User: How can a small protein grip an exposed strand edge, where backbone groups need hydrogen-bond partners and charged side chains lie among nonpolar patches? That is the problem posed by this site on a DUF600 family protein from Alphaproteobacteria.

The target sequence: MTFDKVRADALIVEIGRMIAADPSYVSRDWIGAALVIEVAPRRRMYGFVYLADGDWEAETPGDFEIIEKAETLSDIMAVEDKRWTRCLVQLTQPGPELKIQFDYGSEDWNVSPSNHVEMVDKLRP

The starting minibinder: EVKITIKDKDGNEVTVELKGLDDNGEAEVDITVKGKDDKTVIVKVKIKLKDDKVYFALVFKTKK

Co-folded model of the target and the binder:
């Protein structure tokens, strides 16, 4: 059994466009961005912007509709009750180019007060 | 009523309870916890309630 790849690809592009257009990003001279979107068990996101001068800042989009779109994407991609619970969206200038990865329940992208600085380089596009 | 739980460096849970949301169903709170090497970390939590679902955005900052 498969999922509707055409719908999924279109939604992925839309999510990327929503992130890149968010005021939190357009206000910065960014060359890269990483956003981890969790859809279960909690609906949450965390992320980083990577600046042209080599610095970085912790940041997320202000628009929570991005998480709603990711929930829909997870539903579209679900096959025989197997579904991902987190995705990593990475953007790189110029373009921007979009890369997306999915996590079906590992701890690879868990963030905490103890590891948040480590995640900066781990998630760097 | 919304409860936010953040784990500190030792795995202890810090729970903060929000007293209310604005007219758009949104709130923002800063939660201060200890992180790696006992450094102070401020976790900014942005919250949205929509259609009986709660959404979070987390921004982690280490105090200089």
């Amino acid at each position: 059994m498969t999922f509707d790849k055409v719908r999924a690809d279109a939604l992925i592009v839309e999510i990327g466009r929503m992130i890149a257009a968010d005021p939190s990003y357009v206000s910065r001279d960014w060359i890269g961005a990483a956003l981890v979107i969790e859809v279960a068990p909690r609906r949450r996101m965390y992320g980083f912007v990577y600046l042209a001068d080599g610095d970085w800042e912790a940041e997320t989009p202000g628009d929570f509709e991005i998480i709603e779109k990711a929930e829909t994407l997870s539903d579209i991609m679900a096959v025989e009750d197997k579904r991902w619970t987190r995705c990593l969206v990475q953007l790189t200038q110029p373009g921007p180019e979009l890369k997306i990865q999915f996590d079906y329940g590992s701890e690879d992208w868990n963030v905490s007060p103890s590891n948040h600085v480590e995640m900066v380089d781990k998630l760097r596009p | 009523e919304v409860k936010i739980t953040i784990k500190d460096k030792d795995g202890n849970e810090v729970t903060v309870e929000l007293k209310g949301l604005d007219d758009n169903g949104e709130a923002e709170v800063d939660i201060t916890v200890k992180g790696k090497d006992d450094k102070t970390v401020i976790v900014k939590v942005k919250i949205k309630l929509k259609d009986d679902k709660v959404y979070f955005a987390l921004v982690f900052k280490t105090k200089k």

Model: The binder's fifth strand pairs with the target's backbone at R43 and M45. On one side, binder Y55 and A57 meet the target's helix around F64. On the other, binder F60 rests against the target's V111, S112, P113 and H116. All structures and effects on binding here are computed judgements of a predicted interface, not measurements.

User: With that as the parent sequence, rate T5->V as a change to binding.

Model: Neutral, by prediction. Neither side chain at this first-strand position touches the target steadily, so losing the hydroxyl appears to cost nothing.

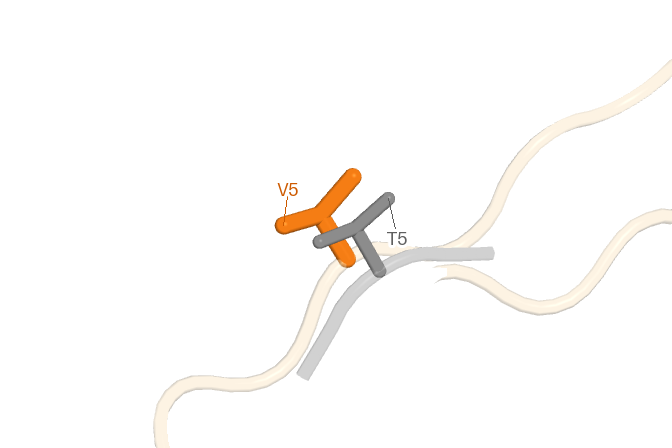
T5->V has no target residue near enough to draw; close-ups show old side chains in gray, new ones in orange and target residues in blue. Here and below, any dashes link polar atoms that lie close in one sampled model; the text follows the consensus of the predictions, so the two can differ.

User: Would L58->R be a gain or a loss?

Model: Neither is predicted. Arginine keeps this fifth-strand position's backbone bond to target M45 and its contact with target R44. The like charges may be tolerated because both side chains are flexible.

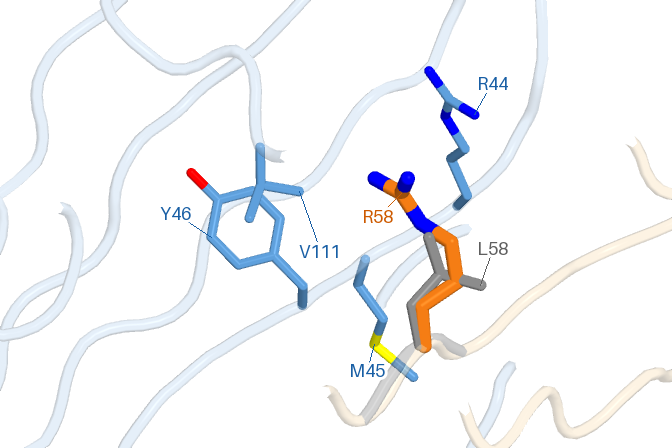
L58->R beside target R44, M45, Y46 and V111.

User: Suppose V54->D were present. Would binding be poorer?

Model: No, it is predicted to be about as good. Both residues only graze target R43 from the fifth strand, and the new acid forms no salt bridge.

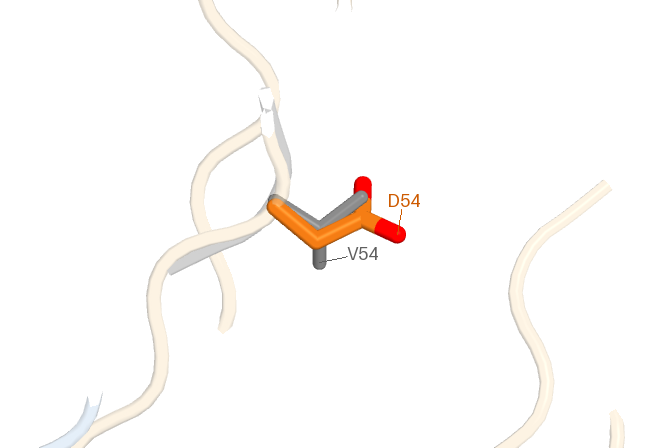
V54->D, with no target residue close enough to show.

User: Rate V33->M + F56->I + V59->K.

Model: Most likely neutral for predicted binding. M33, in the third strand, still meets target P113, and I56 preserves the strand pairing. K59 adds a salt bridge to target E59, while binder I6 loses target P113.

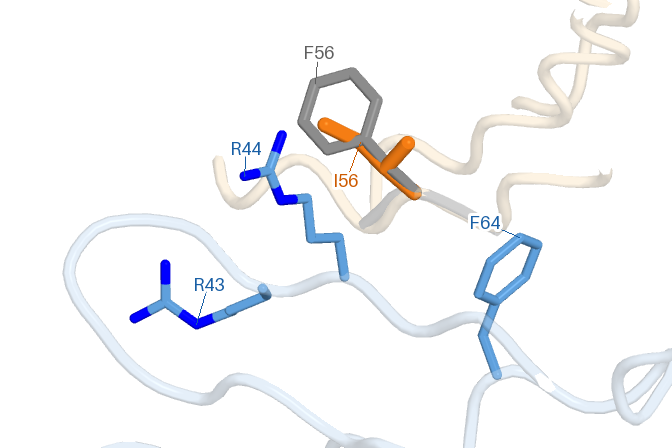
F56->I with target R43, R44 and F64.

User: Is V41->L + K53->F + F60->K a gain or a loss?

Model: A large predicted loss, with no reliable placement of the binder. In the parent, fourth-strand V41 joins F60 against target P113 and H116, while K53 lies by target R43. Putting charge into that ring-lined patch could be costly, but no substitution is isolated.

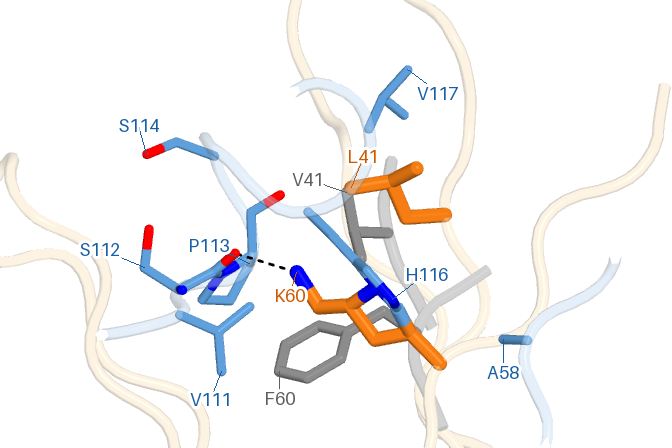
F60->K and V41->L near target V111, S112, P113 and H116.

User: Suppose we had I6->A + K53->F + F60->S. A poorer binder?

Model: Yes, far poorer in the prediction, again without a trustworthy pose. Alanine and serine shrink two side chains that cover target P113. Both this design and the previous one remove F60 and introduce F53, so either could contribute.

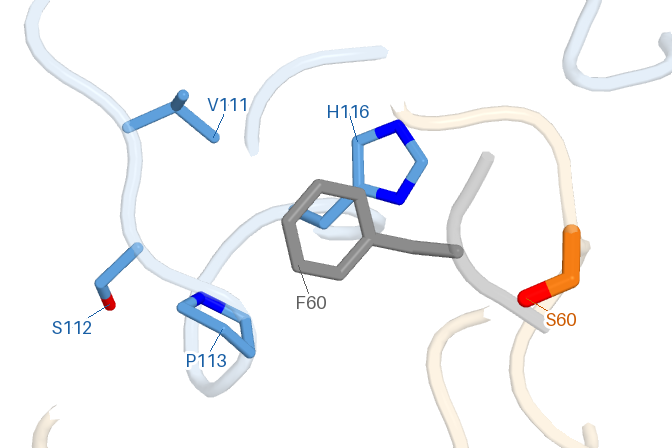
F60->S facing target V111, S112, P113 and H116.

User: How does K53->L rate?

Model: Neutral, as computed. Leucine still leans on target R43 and removes the neighbouring like charge, which suggests that this repulsion costs little.

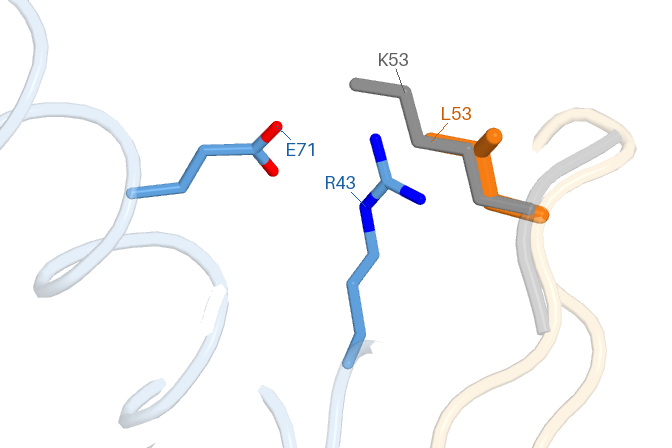
K53->L near target R43 and E71.

User: Would I6->A + K53->E + V59->L bring a gain or a loss?

Model: Neither, in the prediction. A6 lets go of target P113, E53 forms a salt bridge with target R43, and L59 reaches target E59 as well as A58. The effects may be small or may cancel.

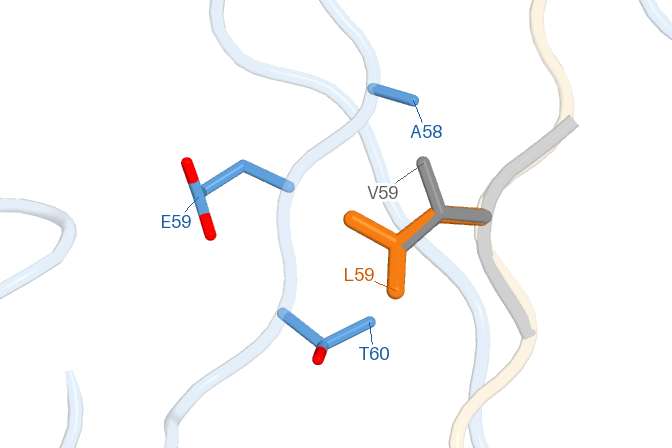
V59->L beside target A58, E59 and T60.

User: Suppose V43->T + A57->V + K61->N were present. Would binding suffer?

Model: Yes, it is predicted to be much poorer. Binder positions 43 and 61 only brush target P113 and H116, respectively, before and after. V57 keeps alanine's neighbours, target M45, T60 and F64. Binder L58 gains a hydrogen bond to target T60 and F60 reaches target Y46, but I6 and K36 lose target P113 and S114. Valine's bulk might shift the binder, though the cause is not isolated.

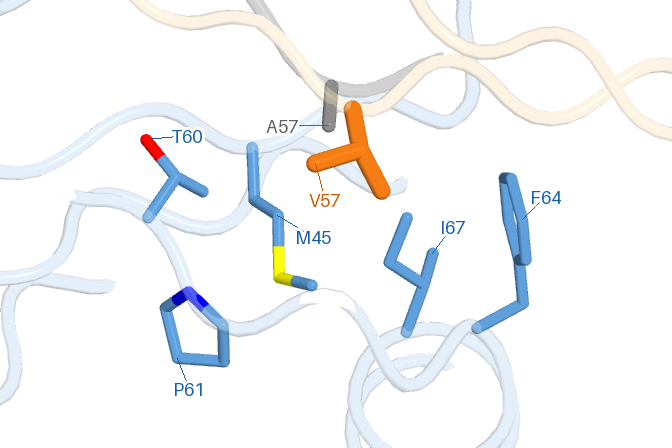
A57->V among target M45, T60, F64 and I67.

User: Rate K7->L + V33->M + V59->K.

Model: Beneficial, by prediction, and this design becomes the parent sequence. Where K7 merely skims target P113, L7 settles against target N110 and S112. M33 keeps target P113, and K59 pairs with target E59. Binder T5 now touches target R42 and hydrogen-bonds to R44, and binder E13 forms a salt bridge with target R42, while I6 and L58 lose target P113 and R44. Since M33 and K59 bring no gain alongside F56->I, leucine drawing in the first strand is a plausible explanation, though it is not tested alone.

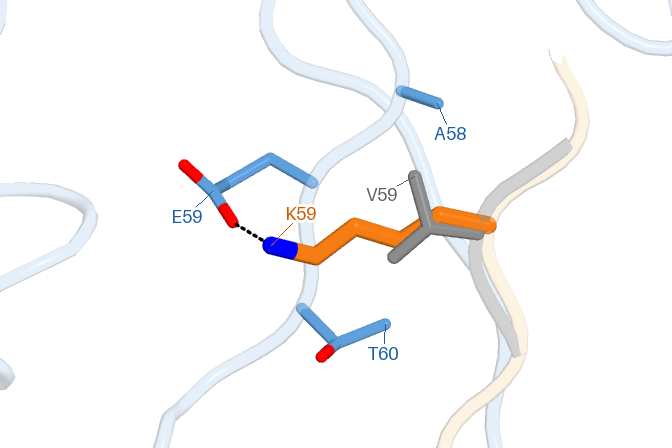
V59->K beside target A58, E59 and T60.

User: On that parent, is F56->I a gain or a loss?

Model: Neither is expected. The backbone bonds to target R43 and M45 and the contact with R44 persist, so the ring seems dispensable. A salt bridge this parent makes between binder K53 and target E71 disappears without evident cost.

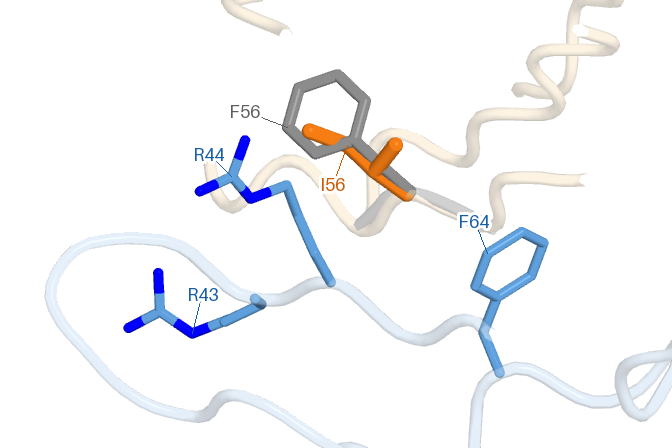
F56->I against target R43, R44 and F64.

User: Suppose F60->I were present. Would the binder be poorer?

Model: Yes, poorer by prediction. Isoleucine keeps target V111 and H116 but misses S112 and P113. Binder L7 also loses target N110, and K53 its salt bridge. A flat ring probably covers this loop better than a short, branched chain.

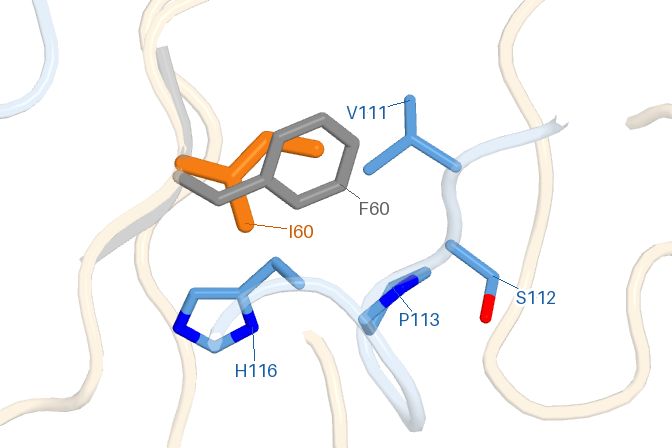
F60->I with target V111, S112, P113 and H116.

User: Rate V41->A.

Model: Very harmful, as predicted. Alanine still touches target P113, and the only contact lost is binder L7 with target N110. That hardly explains so large a drop; valine may fill space that supports the packing around the proline.

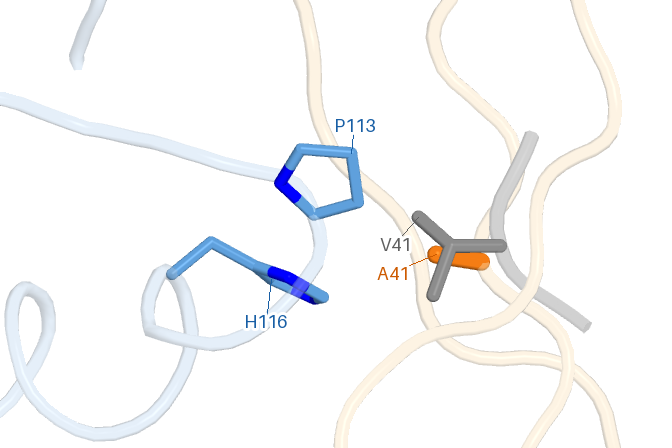
V41->A near target P113 and H116.

User: Would L7->I + M33->I + F60->L be a gain or a loss?

Model: A predicted loss. I7 gives up target N110 and only grazes the loop, I33 keeps target P113, and L60 misses target S112. Binder T5 loses target R42 and R44, and K9 loses a backbone hydrogen bond to target S114, though L58 regains target R44. Shape seems to matter beyond hydrophobicity, but the blame cannot be divided.

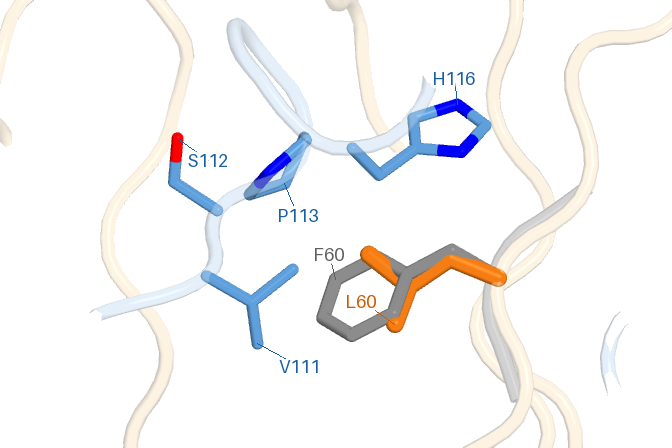
F60->L facing target V111, S112, P113 and H116.

User: Suppose L7->G were present. Would binding weaken?

Model: Yes, greatly, in the prediction. Glycine makes no lasting target contact, and binder T5 and K9 lose their holds too. New contacts from binder E26 to target F64 and L58 to target R44 do not compensate. Leucine likely anchors the first strand, and glycine may also loosen the strand itself.

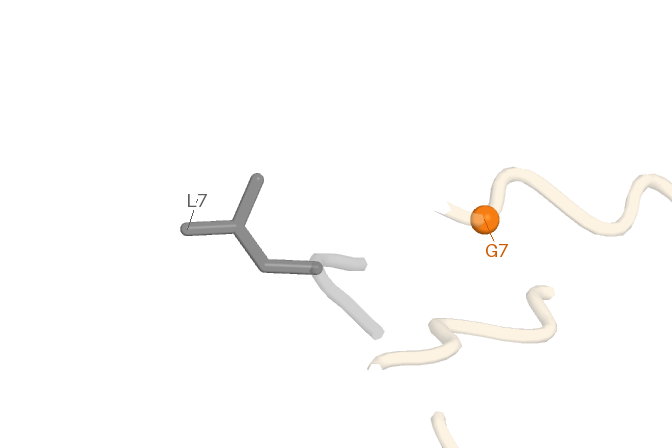
L7->G, with the old binder laid onto the new pose and no target residue near enough to draw.

User: How would you rate D8->G + K53->R + F60->Y?

Model: Harmful to predicted binding. R53 and Y60 keep their predecessors' contacts, and position 8 remains marginal to the target's loop. Yet binder T5 loses target R42 and R44, and L7 loses target N110. Glycine's flexibility or tyrosine's hydroxyl could be responsible.

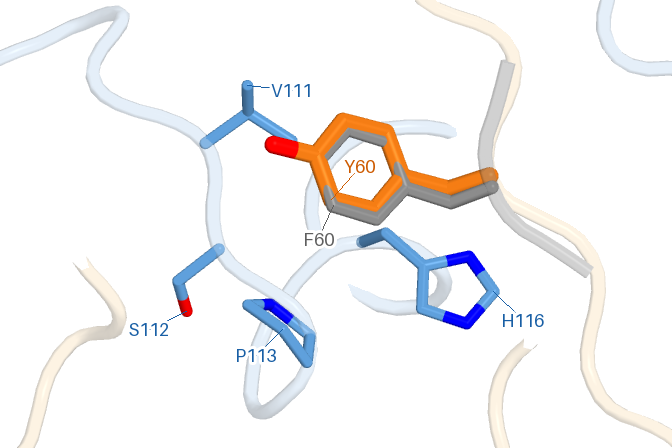
F60->Y beside target V111, S112, P113 and H116.

User: Is I47->V a gain or a loss?

Model: A predicted gain, and this design is now the parent sequence. Both residues scarcely reach target F64 from the fourth strand, so the contacts do not explain it. The smaller side chain may fit better within the binder.

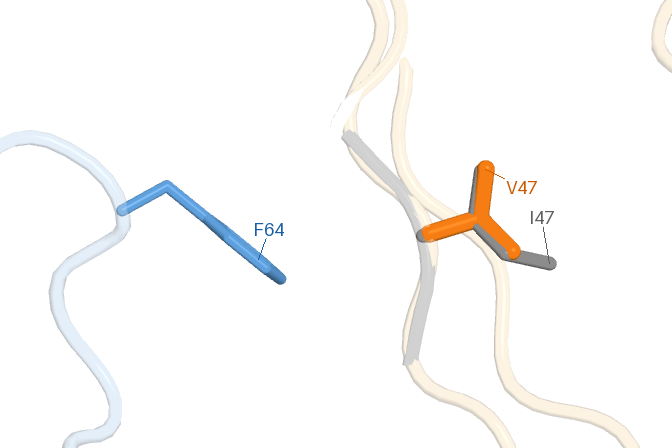
I47->V near target F64.

User: Suppose A57->I were added. Would that make a poorer binder?

Model: Yes, a poorer one is predicted. Isoleucine adds target G62 to M45, T60 and F64, and binder V41 gains target H116. However, binder L7 loses target S112 and K59 loses target A58. Together with the valine design, this suggests a tight space where branched side chains disturb the fit.

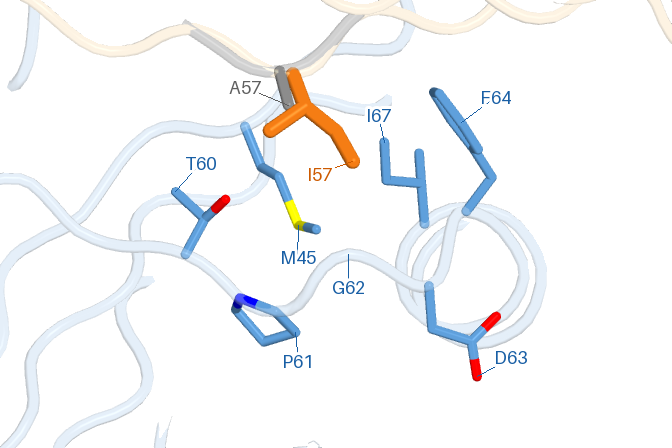
A57->I among target M45, T60, G62 and F64.

User: Rate K9->E.

Model: Harmful, by prediction. This loop position keeps its backbone hydrogen bond to target S114, while binder V41 gains target H116 and K53 loses target E71. Those changes offer no clear cause, though added negative charge may suit this acidic target poorly.

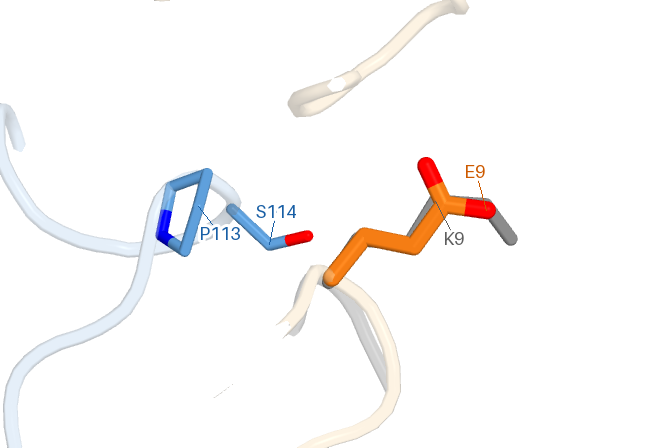
K9->E beside target P113 and S114.

User: Which design is best overall?

Model: The one carrying K7->L + V33->M + I47->V + V59->K. It is predicted to bind far better than the start, with a confidently modelled interface.

Its sequence: EVKITILDKDGNEVTVELKGLDDNGEAEVDITMKGKDDKTVIVKVKVKLKDDKVYFALKFKTKK

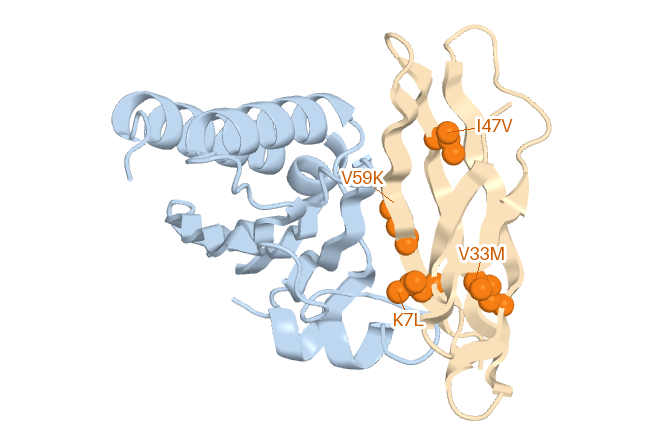
The final complex, with the target pale blue, the binder pale orange and side chains that differ from the start as orange spheres.

User: What does this target want from a binder?

Model: The predictions favor a strand paired with target R43 and M45 through the backbone of binder positions 56 and 58, where the side chains tried matter little. Against the target's loop around P113, they favor shaped nonpolar residues: phenylalanine at binder position 60, valine at 41 and leucine at 7. Toward the target's helix they favor a small alanine at 57 and valine at 47, beside Y55, which spans target R43, F64, I67 and E68 but is never varied.

Salt bridges from binder E13, K36, K50, K53 and K59 surround the interface, though adding one does not by itself assure a predicted gain. The predictions argue against shrinking positions 7 or 41, replacing the phenylalanine at 60, crowding 57, or turning K9 acidic.